Reading mutations in a minibinder for a glutamine amidotransferase

The target, a glutamine amidotransferase from Actinomycetes or possibly one domain of it: MPIWADPNLPELAGSIRSGAVVAAVRNGTTGMPYGEGAVAPFRSGEWLFSHNGRVPGWPDSMVKLAEQLPTADLLGLDASVDSALVFALIRHRMAGHTDPEDAVVSVVQDVEAAAPGSRLNLLLTNGTHLIATTWTHSLHVHRTDKSITVASEPFGAETGWTEVPDRTLLVATATTLQLTPMEGPA

The starting binder, 63 residues long: MKKIIIDIEKLSPDDEKAEIRFEFPDDDESLSIKPGGSIAILSLNDDIRINALSSNGKIKIYQ

Here is the predicted structure of the unmutated complex.
Amino acid sequence: MPIWADPNLPELAGSIRSGAVVAAVRNGTTGMPYGEGAVAPFRSGEWLFSHNGRVPGWPDSMVKLAEQLPTADLLGLDASVDSALVFALIRHRMAGHTDPEDAVVSVVQDVEAAAPGSRLNLLLTNGTHLIATTWTHSLHVHRTDKSITVASEPFGAETGWTEVPDRTLLVATATTLQLTPMEGPA
Amino acid sequence: MKKIIIDIEKLSPDDEKAEIRFEFPDDDESLSIKPGGSIAILSLNDDIRINALSSNGKIKIYQ
């Protein structure tokens, strides 16, 4: 449940402490300056999800992939946007016992095949493990001995950031990091 | 362990105050994201402090 939902109350935010955060500041550009669209990042069970990008030709381009979901899952989408369907596909595959990293990679590949030119920087975390992809947009990593930060830009300090190569799967905990190249559609 | 989602939708292109700041105990460094930015942080401790500022945006925080 949200603590705040409009207006802006920064003093409550300053009292919040956490071991895992997913955050985004979205621009209201591209002809929909406000009021429309999904709440993102998304949450389902213990999973948090964020998508930086777009699926070309949405919703028509995604119809065949959406048919893989039960009707209840389609009716229960968090919002009528491409990112919500991408998250639903990932969740469905995890429910079918696919490991989270394999679910993320296979969804990236399937969406690219269905909608060539997709921008699919995805981020999925349960608070212990973090899975991210680069697929067209930039991504940067900053590590300490007790934490890892994955961000769209090297925010804050000018040093200590490493850019993730494009088309890369990132799997991390607070203390471990693995980068693996992803191939295009199978 | 608490997991936090923060979403700020900037309602006006001219609102330059839509940003989120993160601070760490025992470290003077802070990280902030600005419009168009996204971030995920995992820490072994529950020690990430979260500050958010917006003048015209919608702010939603989930725990």
């Amino acid at each position: 449940m949200p603590i705040w939902a409009d207006p802006n109350l920064p003093e409550l935010a300053g009292s919040i402490r956490s071991g895992a955060v997913v955050a985004a500041v979205r621009n209201g550009t591209t002809g929909m300056p406000y009021g429309e669209g999904a709440v993102a990042p998304f949450r389902s069970g213990e999973w948090l999800f964020s998508h930086n990008g777009r699926v070309p030709g949405w919703p028509d381009s995604m119809v065949k992939l959406a048919e893989q979901l039960p009707t209840a899952d389609l009716l229960g989408l968090d919002a009528s946007v491409d990112s919500a369907l991408v998250f639903a596909l990932i969740r469905h595959r995890m429910a079918g016992h696919t490991d989270p990293e394999d679910a993320v990679v296979s969804v990236v590949q399937d969406v690219e095949a269905a909608a060539p030119g997709s921008r699919l920087n995805l981020l999925l975390t349960n608070g212990t493990h973090l899975i991210a992809t680069t697929w067209t947009h930039s991504l940067h990593v900053h590590r300490t001995d007790k934490s890892i930060t994955v961000a769209s830009e090297p925010f804050g300090a000018e040093t200590g950031w490493t850019e993730v190569p494009d088309r890369t799967l990132l799997v991390a905990t607070a203390t471990t990091l693995q980068l693996t190249p992803m191939e295009g559609p199978a | 362990m608490k997991k936090i989602i923060i979403d700020i939708e900037k309602l006006s292109p001219d609102d330059e105050k839509a940003e989120i700041r993160f601070e760490f105990p025992d470290d003077d460094e802070s990280l902030s994201i600005k419009p168009g930015g996204s971030i995920a942080i995992l820490s072994l401790n529950d020690d990430i402090r979260i500050n958010a500022l917006s003048s015209n945006g919608k702010i939603k925080i989930y725990q």

The site is largely made of strands. Binder strands 1 and 4 pair with either side of the target stretch around A20 to V25, and strand 4 also pairs with target I148 to S152. Nothing here has been measured: the structures and all changes in binding are computed. Mutations always refer to the binder, and each mutant is compared with the parent, the best design so far.

Only gains in binding are kept, so does K3R with I5T and E9T qualify? It doesn't; predicted binding is flat. In strand 1, R3 loses the lysine's hydrogen bonds to the backbone of target E46 and N126 and sits near the like charge of target R43. T5 keeps target P41 and L48 but no longer reaches R43, and T9 gives up the salt bridge to target R26. Together, these contacts seem dispensable.

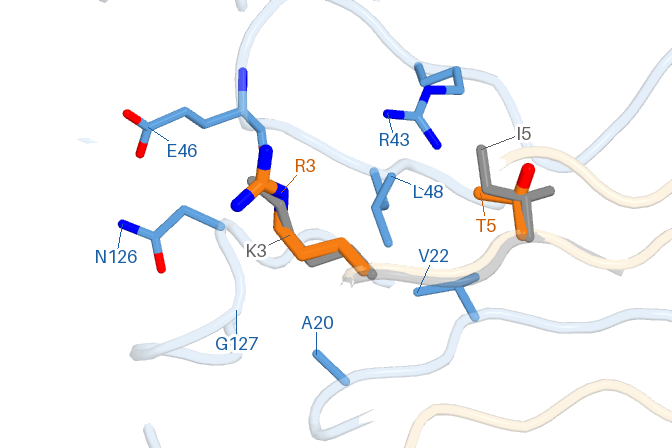
K3R and I5T near target R43, E46 and L48, with old side chains in gray, new ones in orange and target residues in blue. Only one of the repeated predictions is pictured each time, with dashes for its possible hydrogen bonds; a bond that most other predictions lack is treated as absent in the text.

Should I4T go into the design? Yes; it is predicted to boost binding greatly, and this mutant becomes the parent. The isoleucine in strand 1 rested against target I16 and S18. Threonine gives up that packing but hydrogen-bonds to S18, keeping the backbone pairing with target A20 and V22. It is branched like isoleucine and suits a strand, and its hydroxyl probably makes a better neighbor for a serine.

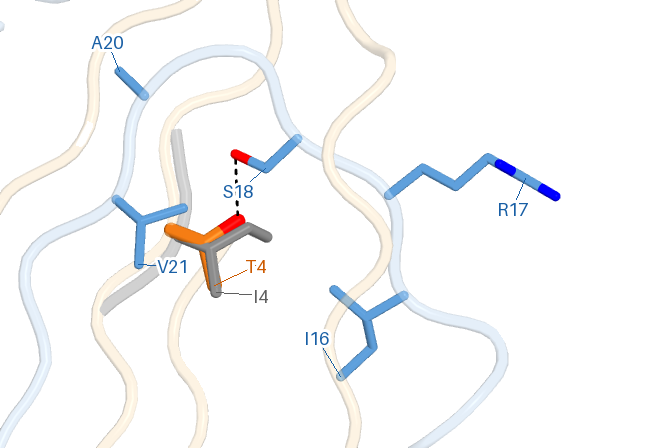
I4T beside target I16, S18 and A20.

Does combining I41N, L42T and I50W tend to improve or spoil binding? The model has it spoiling binding badly. In strand 4, L42 lay among target A20, G127, H129, L130, T173 and A174; threonine loses this packing and gains a hydrogen bond to the G127 backbone. N41 adds a bond to the backbone of target V21, while W50 in strand 5 trades packing on V21 for contacts with target L12 and S18. The new polar bonds may not repay the lost hydrophobic contact, though no mutation can be singled out.

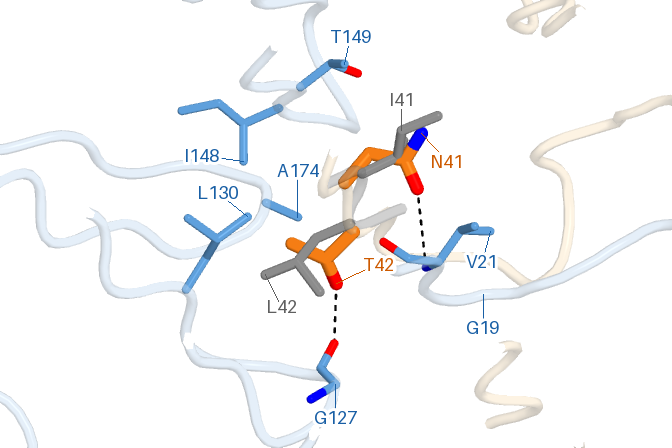
L42T and I41N with target V21, G127, L130 and T149.

Does the mutant carrying I6A, D7A and Q63V make the cut? It doesn't; computed binding goes down. In strand 1, A6 keeps its backbone pairing with target V22 but loses that with A24, and A7 cannot form the salt bridge to target R26. At the binder's end, V63 exchanges a hydrogen bond to the backbone of target R17 for contacts with target M1 and I3. Any of these changes could contribute.

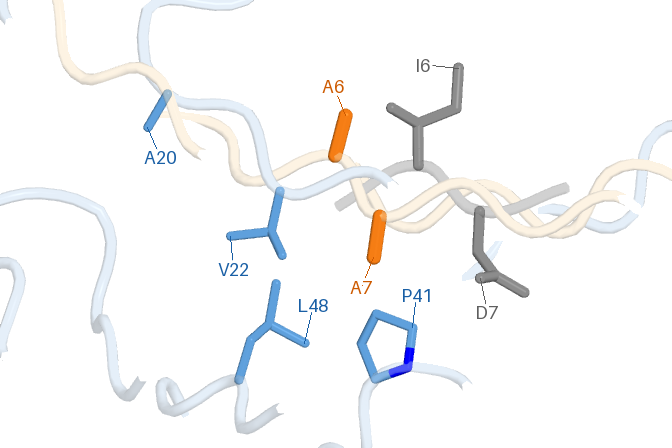
I6A and D7A near target V22 and P41, with the old binder laid onto the new pose.

Should D7A, I33V and S38T be taken forward together? Yes; they are predicted to boost binding, and the mutant is the new parent. The salt bridge from position 7 to target R26 goes again, so it is evidently not essential. V33 in strand 3 keeps target V25 and F155 while releasing A23 and A24. T38 in strand 4 retains the bonds to target S152 and now packs against A24. Its extra methyl may fill space left by the smaller valine, but the credit belongs to the set.

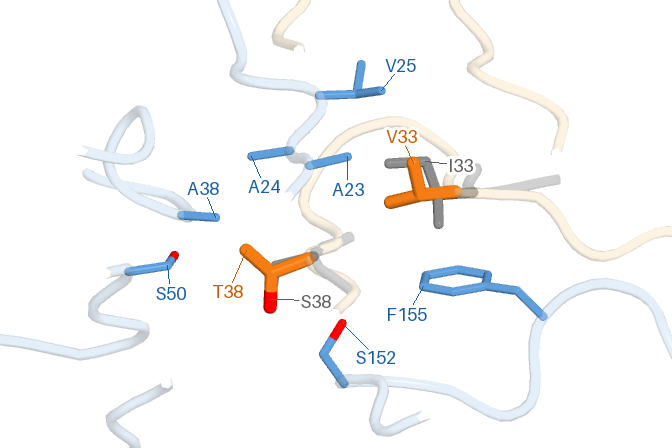
S38T and I33V around target A24, V25, S152 and F155.

Would K3R, P13T and Y62F together help or harm binding? They are expected to harm it. R3 bonds to the backbone of target G19 and G127, where lysine bonded to E46. Loop residue 13 moves from target Y34 to G28, T29 and T30, and F62 in strand 6 adds target R43 and L48 to its contact with P2. Binder K2 loses its backbone bonds to target S18 and G19, suggesting that strand 1 is displaced at a cost the new contacts do not cover.

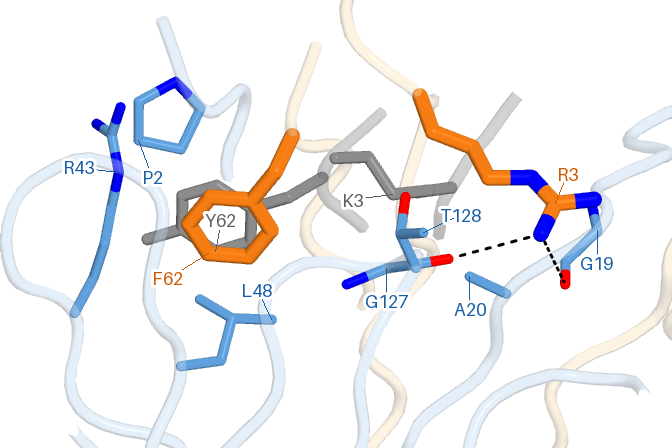
K3R and Y62F with target P2, G19, R43 and G127, the old binder laid onto the new pose.

Does I5L count as a gain? It doesn't; modelled binding is about level, and the parent stays. Leucine touches the same target residues as isoleucine: P41, F42, R43 and L48. The two side chains match in size and hydrophobicity, so this patch seems fairly indifferent to where the branch falls.

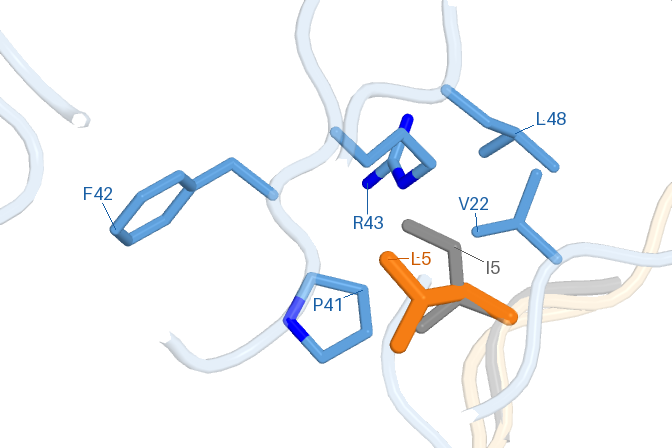
I5L against target P41, F42, R43 and L48.

Is I5L worth keeping when paired with N56V? No; the pair is predicted to undermine binding. Loop residue N56 only grazed target P7, and valine makes no lasting contact. Strand 1, however, slips by about two residues: binder I6 now pairs with target A20 and I8 with V22, while L5 moves toward target T125, N126 and G127. Since I5L alone was neutral, N56V or the combination is implicated, though the local contacts do not explain the slip.

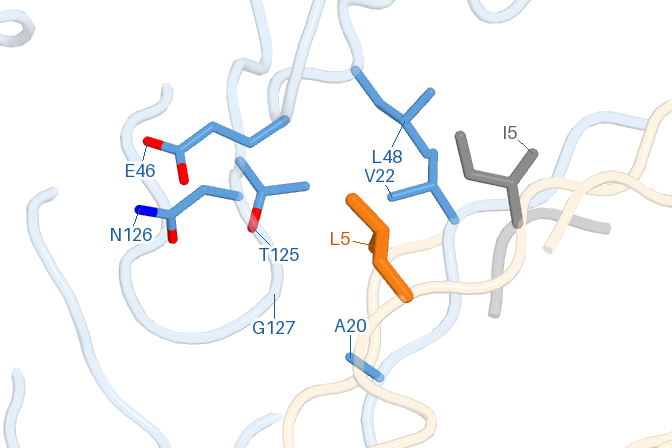
I5L near target A20, L48 and N126, with the old binder laid onto the new pose.

Does P25E tend to improve or spoil binding? By prediction, it does neither. The loop proline had no regular partner on the target, and glutamate forms a salt bridge with target R17. A charge pair on a loop may gain little because both partners are already well solvated by water. The mutation is left behind.

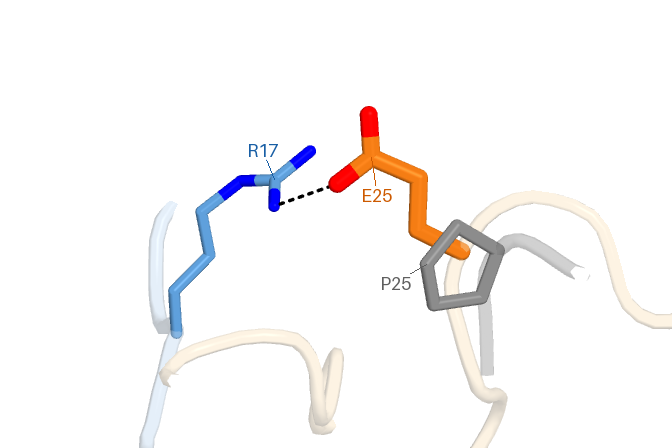
P25E and target R17.

Do S12Y and G37Q earn a place together? They don't; predicted binding falls sharply. Loop residue S12 brushed target Y34, and tyrosine finds no stable partner. Q37 in strand 4 keeps the backbone pairing with target V25, adds a hydrogen bond to target E153 and touches F155. Meanwhile binder L31 leaves target T149, and T38 leaves A24. Glycine may allow a backbone shape or close fit that glutamine disturbs, but S12Y could also be responsible.

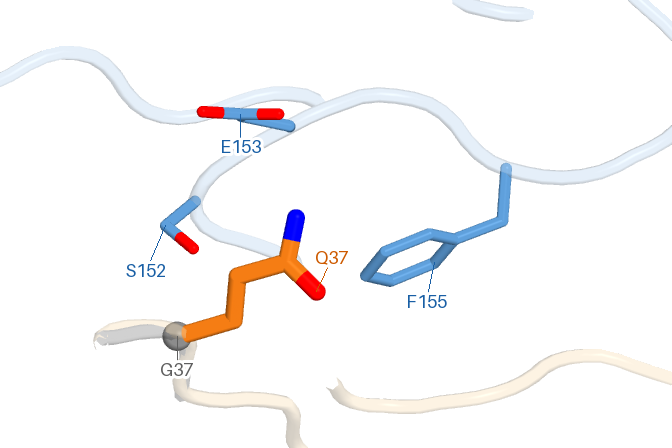
G37Q beside target S152, E153 and F155.

Should I6R, S43A and D47Y be adopted? No; in the model they undermine binding severely. I6 paired with target V22 and A24 and packed on A23. R6 instead pairs with target A20 and V22 and reaches I16, R17 and S18, so strand 1 has slipped again. A long, charged side chain plausibly fits poorly in the original nonpolar spot. A43 and Y47 keep their backbone bonds and add contacts with target S147 and K146, respectively.

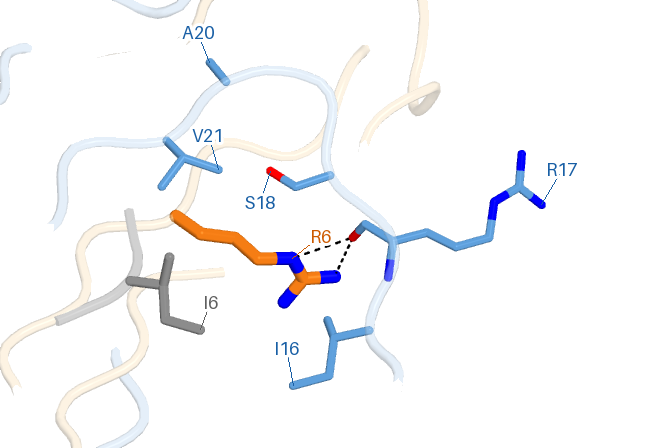
I6R near target I16, R17 and S18, with the old binder laid onto the new pose.

Is A7S with L42G likely to improve or spoil binding? It is predicted to spoil it. S7, like alanine, makes only glancing contact with target A24 and P41. G42 keeps the backbone pairing with target I148 but loses all the leucine's packing, including that on target A20, L130 and A174. The emptied pocket is the likelier cause.

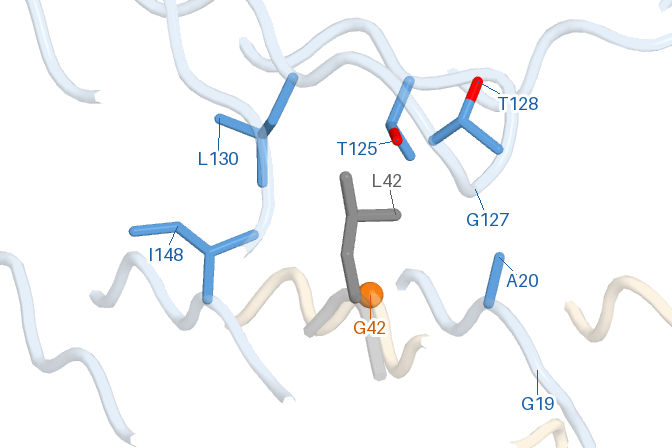
L42G among target A20, G127, L130 and I148.

Does the set E19R, V33F and I39V qualify? It doesn't; expected binding goes down. In strand 2, R19 loses the glutamate's faint contact with target V25. F33 only skims target A23 and V25, where valine sat against V25 and F155. V39 in strand 4 keeps target A23 and A151 but swaps T149 for F155. The bulky ring may fit poorly and the shorter valine may underfill its site, though their effects are not separated.

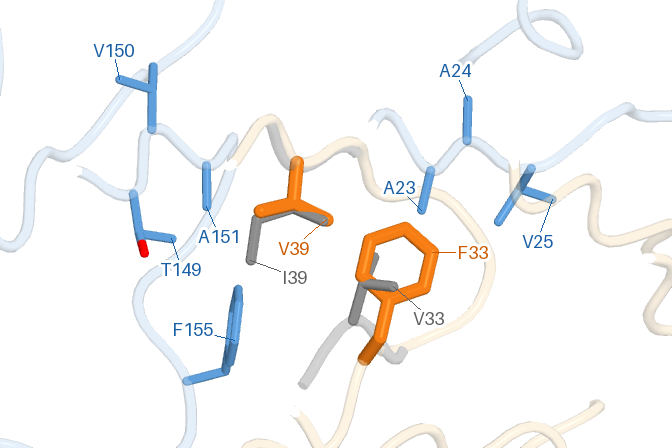
I39V and V33F around target A23, V25, T149 and F155.

Should I6A and Y62E be carried forward? Yes; they are predicted to boost binding, and this mutant becomes the parent. A6 gives up packing on target A23 but this time keeps the backbone bonds to both V22 and A24. E62 touches target P2 as tyrosine did, and binder D47 gains a salt bridge to target K146. These contacts do not clearly explain the gain. With I6A and D7A both now accepted, Q63V becomes a suspect in their earlier setback, although the background differs.

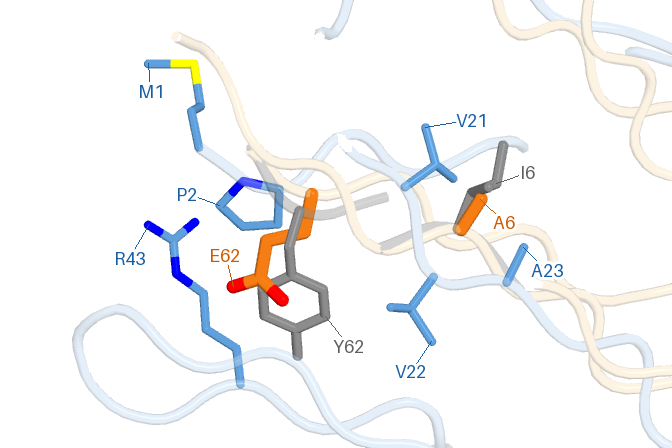
I6A and Y62E with target P2, V22 and A23.

Does L42G on its own help or hurt binding? It is computed to hurt it greatly. Leucine filled the pocket lined by target A20, G127, H129, L130, I148, T173 and A174, whereas glycine keeps no dependable contact. The binder shifts, and its A6 and I8 lose backbone bonds to target V22 and A24. This isolated change suggests that L42 anchors the interface, consistent with both earlier mutants that replaced it.

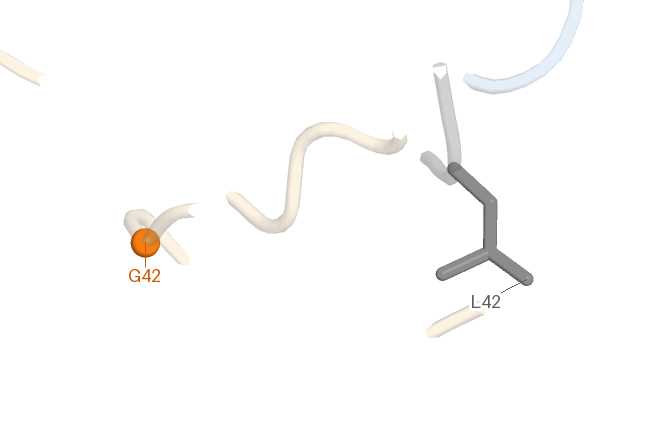
L42G with the old binder laid onto the new pose and no target residue close enough to draw.

Does K3W with F24N and S32I qualify as an improvement? It doesn't; predicted binding drops steeply. W3 lies against target A20, R43 and L48 but loses the lysine's bond to the E46 backbone. Loop residue N24 loses the phenylalanine's contact with target S147, and position 32 in strand 3 remains only lightly in touch with target F155. The salt bridge from binder D47 to target K146 also disappears. F24 may have supported the binder's own fold, but the blame cannot be assigned.

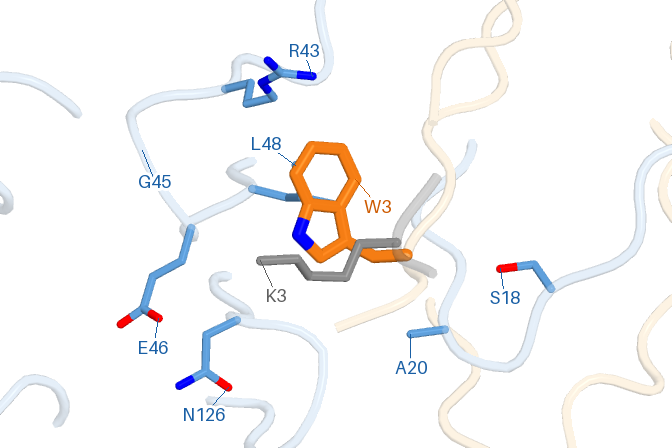
K3W near target A20, R43, E46 and L48.

The best design carries I4T, I6A, D7A, I33V, S38T and Y62E. It has a confidently modelled interface and is predicted to bind far better than the start: MKKTIAAIEKLSPDDEKAEIRFEFPDDDESLSVKPGGTIAILSLNDDIRINALSSNGKIKIEQ

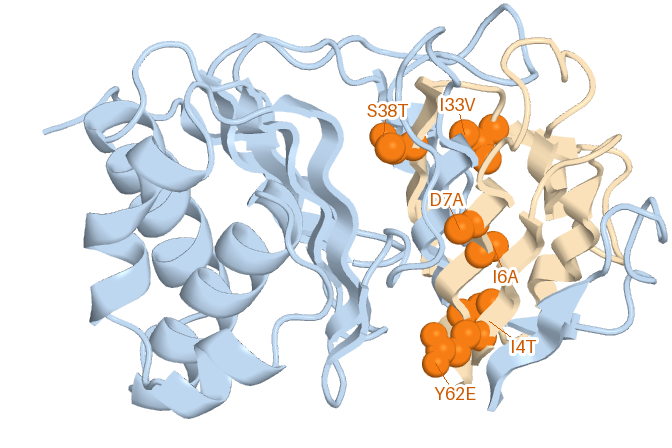
The whole final complex, with the target in pale blue, the binder in pale orange and the side chains that differ from the start as orange spheres.

The predictions favor a binder whose strands 1 and 4 stay in register along target A20 to V25, with strand 4 also paired to target I148 through S152. The clearest side-chain preferences are leucine at binder position 42, filling the pocket by target L130 and A174, and threonine at 4, hydrogen-bonding to target S18. Position 5 accepts isoleucine or leucine against target P41 and L48. Alanine at 6 and 7, valine at 33, threonine at 38 and glutamate at 62 are favored only as members of groups. On similarly indirect evidence, it seems prudent to keep binder G37 and the hydrophobic F24, I39, I41 and I50.

The predictions argue against shrinking L42 or displacing strand 1 and, less firmly, against bulky replacements such as W3, R6 and F33 in the binder. Salt bridges to target R17 and R26 appear to count for little beside strand pairing and a filled pocket.